Student: The target is NADPH-dependent 7-cyano-7-deazaguanine reductase from Chlorobium luteolum.

Target sequence: MKQEILEVFDNTYPDRDYTIEIVNPEFTSVCPKTGLPDFGTITVSYIPDKTCIELKSLKYYFLEFRNAGIFYENVTNRILDDLVAVSSPRSMTVRTEWKARGGITETVTVSHNASA

Starting minibinder: GKGLTPAERADLEEELREDQEALVSLQRLLPHEHDYYEFRKKYGREGDEERMARVAAAIRETKYDMVIIARRIAALKRALQ

Predicted structure:
Amino acid sequence: MKQEILEVFDNTYPDRDYTIEIVNPEFTSVCPKTGLPDFGTITVSYIPDKTCIELKSLKYYFLEFRNAGIFYENVTNRILDDLVAVSSPRSMTVRTEWKARGGITETVTVSHNASA
Amino acid sequence: GKGLTPAERADLEEELREDQEALVSLQRLLPHEHDYYEFRKKYGREGDEERMARVAAAIRETKYDMVIIARRIAALKRALQ
């Protein structure tokens, strides 16, 4: 499971909401139709609860998708689900921006809000 | 480029730009894949063999894709001459 790579550490400021924004401009997966690489920028924006996501483990988590033949929409939702599962944030948004293929670009945004 | 309409030329030029960007992206990715492989090799635990194999396969696939995309770039440049 790719989520097994992810590590978290304690949030030492749980009494206030603050936003952590993480950008990976070098995400690569495989187009399920062509077998050629797809290139994207992943932005993770979240308000932590008890834990924060450890950045080196997150880098390696993203590298685990290199051979994944997966549609843009599915990879974006999978990343949200995996990060929510390991960090239980108060809120999280994952946004992916994909380089043009045949002149068409795509952006996918998915969000999670913890129930009050 | 003999016999290309302006629209056909524009399409090929767009493909060339996309492939050139793809090659740059793969060139930037490869050191990170090597870094991940070395990380697993140095700090990996018993049971990491399958993950190591997947990372090694990712490196091979990236190198293969660079070759394929470089060949596509050369073909597009010939078509546009």

All structures and binding effects here are computed rather than measured.

What does S25Y/V55N/T62Y do to the starting binder, our initial reference?

Tutor: Predicted affinity is far lower. In the reference, S25 on helix 1 rests against target F39, while on helix 2, V55 grazes target E64 and T62 hydrogen-bonds to target R66. The candidate has no reliable modelled placement. The tyrosines may be too bulky, but no substitution is isolated.

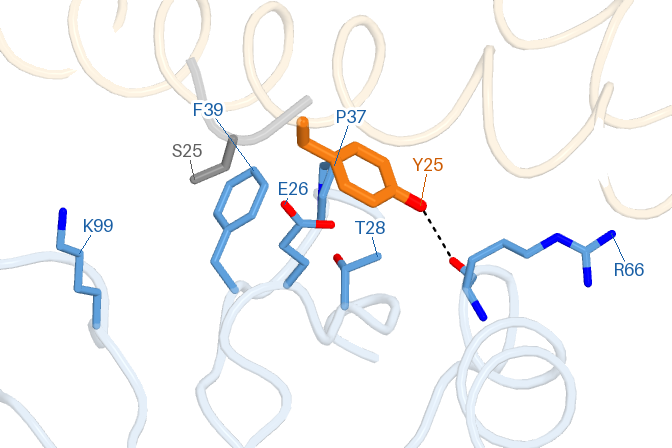
Binder S25Y, with the old side chain gray, the new one orange, and target residues including F39 and K99 blue. These views use one predicted model apiece and draw its polar contacts as dashes; the text goes by what most predictions agree on, which may be fewer bonds.

Student: What about P6G/R40L, both in helix 1?

Tutor: Predicted affinity is about the same, so the reference stays. Binder position 6 makes no lasting contact either way, and leucine gives up only R40's faint touch on target I5. Elsewhere, binder E61 shifts from target R66 to N67.

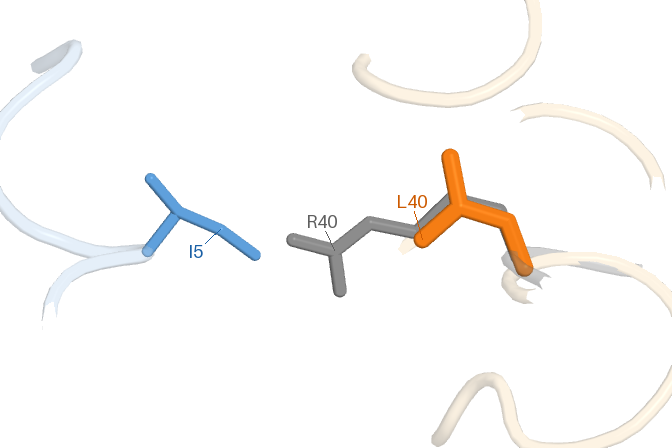
Binder R40L, shown with target I5.

Student: And T62E alone?

Tutor: It gives far lower predicted affinity. Glutamate might seem a natural partner for target R66, yet replacing the hydrogen-bonding threonine leaves no dependable binding arrangement. The site probably needs a small side chain, which would also fit the tyrosine result.

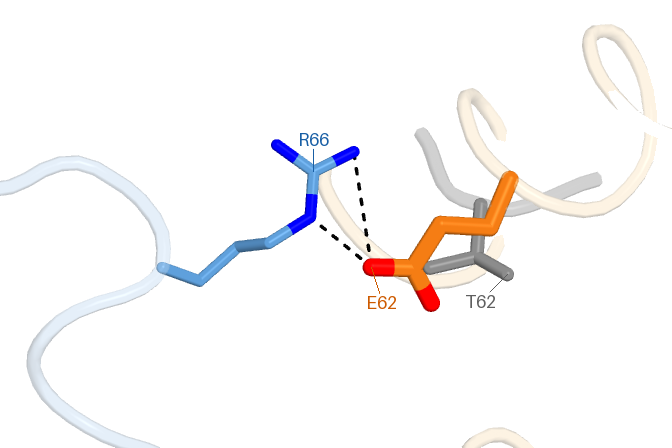
Binder T62E, shown with target R66.

Student: How does L29T/F39V/T62W fare?

Tutor: Again, predicted affinity is far lower, and the binder cannot be placed with confidence. The helix 1 substitutions shrink L29, which lay against target T28, and the binder's own F39, which lay against target Y60. Lost packing may matter, though crowding at binder position 62 could suffice.

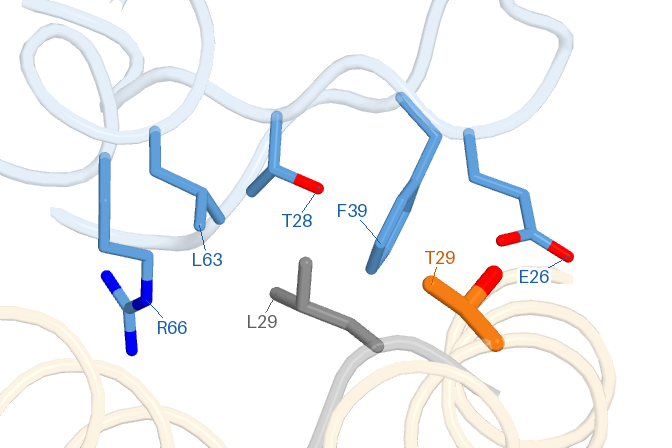
Binder L29T, with target residues including T28, L63 and R66.

Student: What happens with H32K/R51M?

Tutor: This candidate has lower predicted affinity. On helix 1, H32 hydrogen-bonds to target K59 and sits against K59 and L63; lysine instead pairs with target E26, perhaps repelled by K59. On helix 2, methionine keeps R51's contact with target I5 but cannot form its salt bridges to target E4 and E64. Either substitution could be responsible.

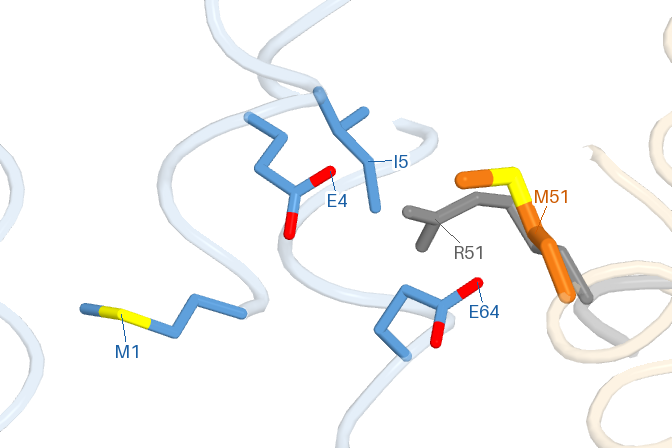
Binder R51M, with target M1, E4, I5 and E64.

Student: Then what does R51L do by itself?

Tutor: It leaves predicted affinity essentially unchanged and is not kept. Leucine loses the same salt bridges and only brushes target E64. Those bridges therefore seem dispensable, which points toward H32K as the previous candidate's problem.

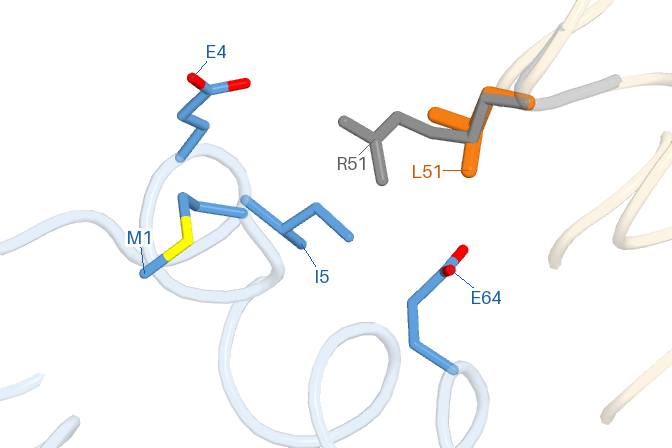
Binder R51L, with target M1, E4, I5 and E64.

Student: What about I69F, on helix 2?

Tutor: Predicted affinity is higher, and this becomes the reference. Isoleucine scarcely reaches target P37, whereas phenylalanine settles against it. Aromatic faces pack well on proline rings, a plausible reason for the gain.

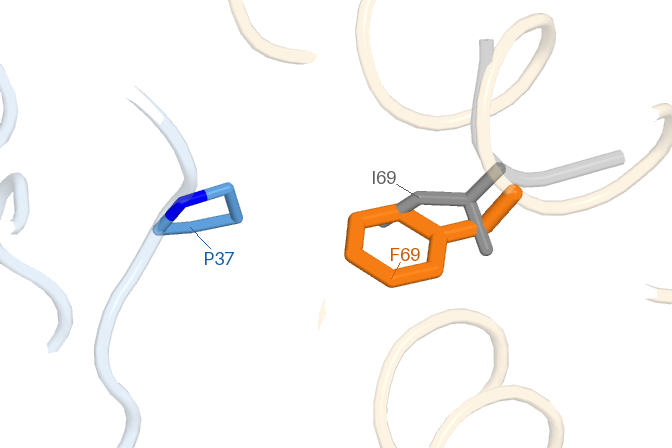
Binder I69F, shown with target P37.

Student: And Y36W, on helix 1?

Tutor: Predicted affinity is lower, so tyrosine stays. Both rings contact target Y60, L63 and E64 and hydrogen-bond to E64, so these contacts don't explain the drop. The larger ring may shift its surroundings: binder R28 loses its salt bridge to target E26 and sits near the like-charged target K99.

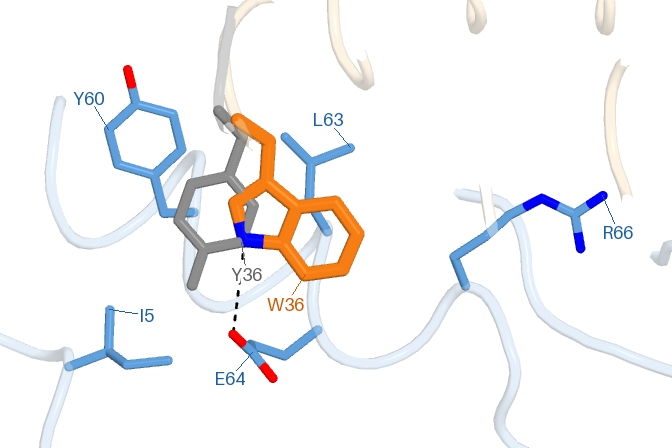
Binder Y36W, with target residues including Y60, L63 and E64.

Student: How does D35E/Y43R/E61T compare?

Tutor: Slightly higher predicted affinity makes it the reference. On helix 1, E35 keeps aspartate's salt bridge to target K59, though here without the hydrogen bond to target Y60, and R43 skims target E7 where tyrosine had no stable contact. On helix 2, T61 exchanges glutamate's packing and salt bridge with target R66 for a hydrogen bond to target N67. None can be credited alone.

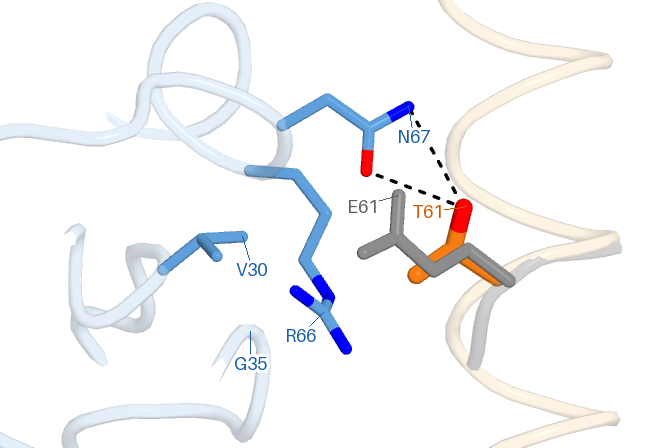
Binder E61T, with target residues including R66 and N67.

Student: What follows from L29S/D65V?

Tutor: Far lower predicted affinity, so neither is kept. Serine loses leucine's packing against target T28 and hardly reaches target L63 and R66. On helix 2, valine still meets target P37 but lacks aspartate's charge for pairing with R66. Binder E18 also loses its hydrogen bonds to the backbone of target G102 and G103, suggesting that the disturbance spreads.

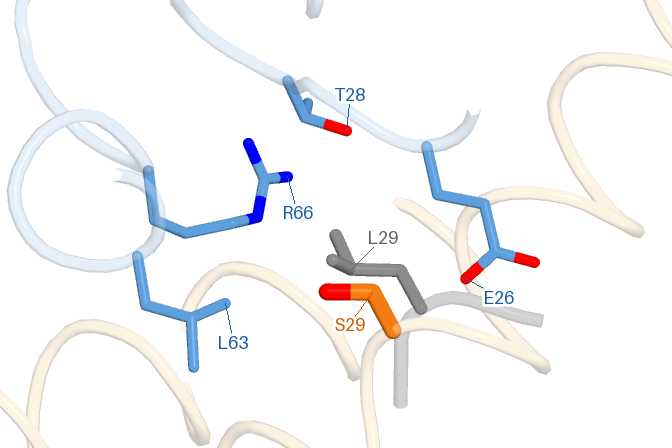
Binder L29S, with target E26, T28, L63 and R66.

Student: And S25F/A58L?

Tutor: Predicted affinity comes out lower. Phenylalanine keeps contact with target F39 and adds E26, but loses the hydrogen bond serine makes to target K99 in this reference. On helix 2, leucine reaches target E64 and N67 as well as alanine's partner, R66. Meanwhile binder E18 loses contact with target A100 and its bond to G103, so the added bulk may unsettle the fit elsewhere.

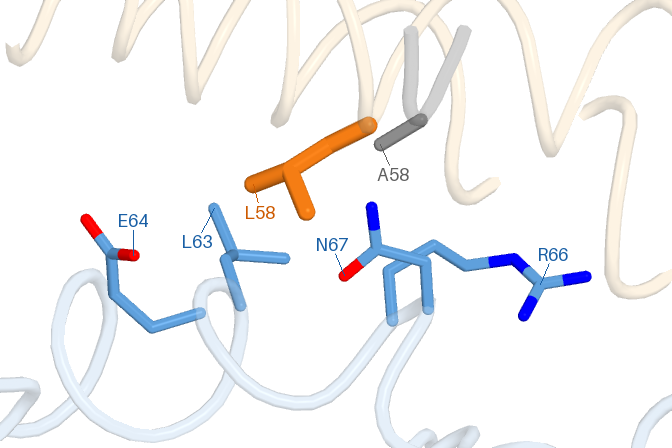
Binder A58L, with target L63, E64, R66 and N67.

Student: What does E14R/R40L do?

Tutor: Predicted affinity is slightly higher, and both enter the reference. On helix 1, E14 by now only grazes target G103, while arginine lies against target G102. L40 again loses the faint contact with target I5, which binder Y36 now meets. Since R40L appeared in an earlier neutral candidate, E14R is the likelier contributor, perhaps through its longer reach.

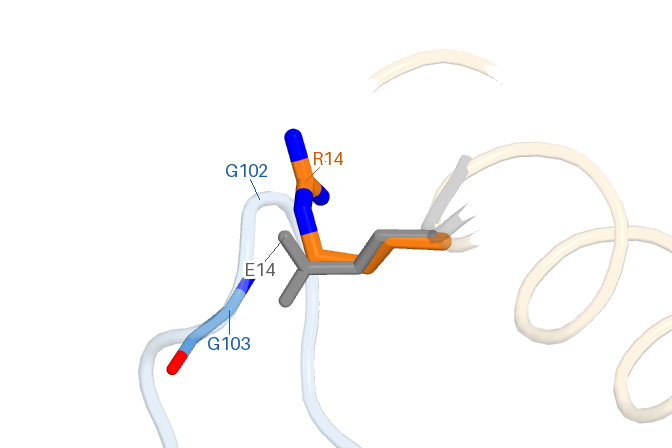
Binder E14R, with target G102 and G103.

Student: How about A58N/T61S?

Tutor: There is little change in predicted affinity, and the reference stands. Asparagine keeps alanine's contact with target R66 and adds a hydrogen bond to target N67. Serine retains threonine's hydrogen bond to N67 but, lacking the methyl group, loses the packing. These effects may cancel.

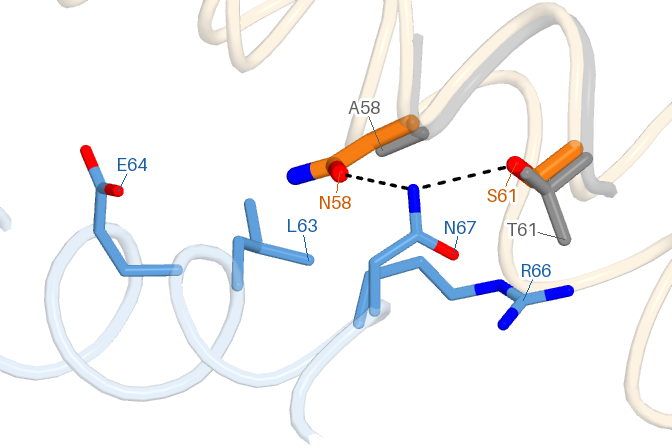
Binder A58N/T61S, with target L63, E64, R66 and N67.

Student: And S25Q/Y64R?

Tutor: Predicted affinity stays roughly level, so neither carries forward. Glutamine meets target F39 as serine does, and position 64 on helix 2 has no persistent contact with either side chain. Binder E18 trades its hydrogen bonds to the target backbone for a salt bridge with target R101, which may compensate.

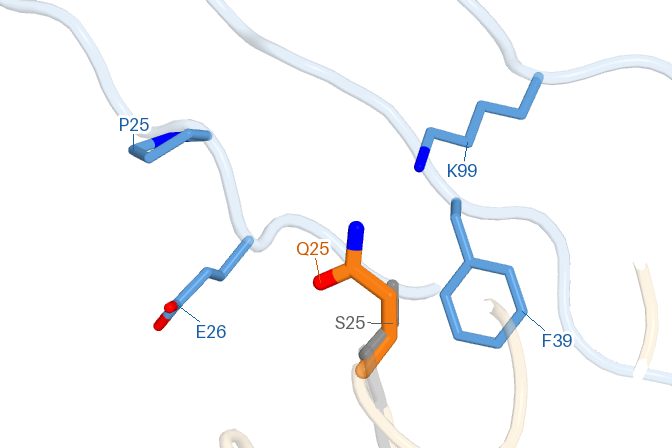
Binder S25Q, with target P25, E26, F39 and K99.

Student: What about E18Y/H32Q/A58E?

Tutor: Predicted affinity is lower than the reference's. On helix 1, tyrosine lies against target K99 and R101 but loses glutamate's hydrogen bonds to G102 and G103, whose backbone NH groups suit a carboxylate. Binder Q32 keeps histidine's packing but moves its hydrogen bond from target K59 to E26. Binder E58 touches target R66 and now N67, without a salt bridge. E18Y is a plausible cause, though not isolated.

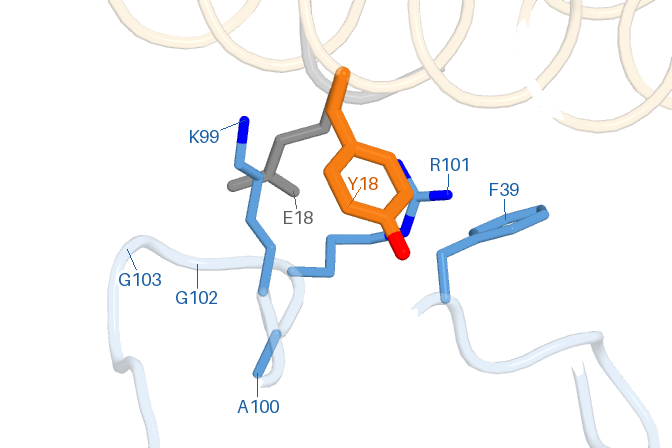
Binder E18Y, with target F39 and the loop from K99 to G103.

Student: And H32D alone?

Tutor: Predicted affinity is about the same, so histidine stays. Aspartate preserves the packing against target K59 and L63 and replaces the hydrogen bond to K59 with a salt bridge. Beside that lysine, an acid seems better tolerated than another positive charge.

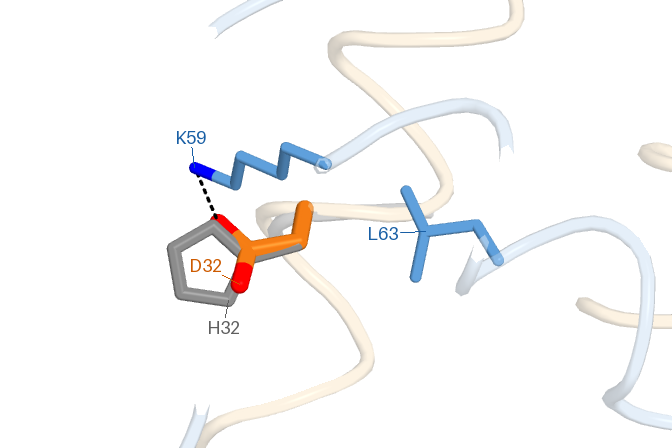
Binder H32D, with target K59 and L63.

Student: Which candidate is best overall?

Tutor: The one carrying E14R/D35E/R40L/Y43R/E61T/I69F, whose predicted affinity is far higher than the start's and whose interface is confidently modelled.

Final sequence: GKGLTPAERADLERELREDQEALVSLQRLLPHEHEYYEFLKKRGREGDEERMARVAAAIRTTKYDMVIFARRIAALKRALQ

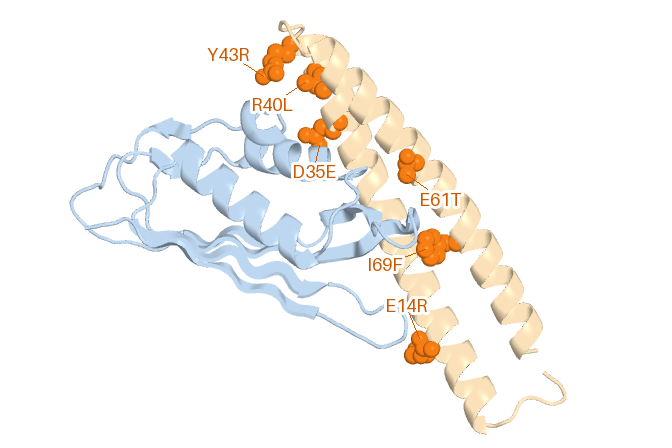
The final complex, with the target pale blue, the binder pale orange and side chains that differ from the start as orange spheres.

Student: So what does this target want from a binder?

Tutor: The predictions favor surrounding target R66 with the binder's small, hydrogen-bonding T62 and acidic E33 and D65. They favor an aromatic ring at binder position 69 against target P37, the only gain traced to a single substitution. Binder L29, Y36 and F39 supply nonpolar packing across target T28, Y60 and L63, while binder A22, S25 and L26 cover target F39. Acids at binder positions 18 and 35 suit the target's glycine loop and K59 respectively, and histidine or aspartate serves at binder position 32.

The predictions argue against glutamate at binder position 62 and tryptophan at 36. With less certainty, because the substitutions came in groups, they also disfavor aromatic rings at 18, 25 and 62, lysine at 32, shrinking L29 and removing the charge at 65.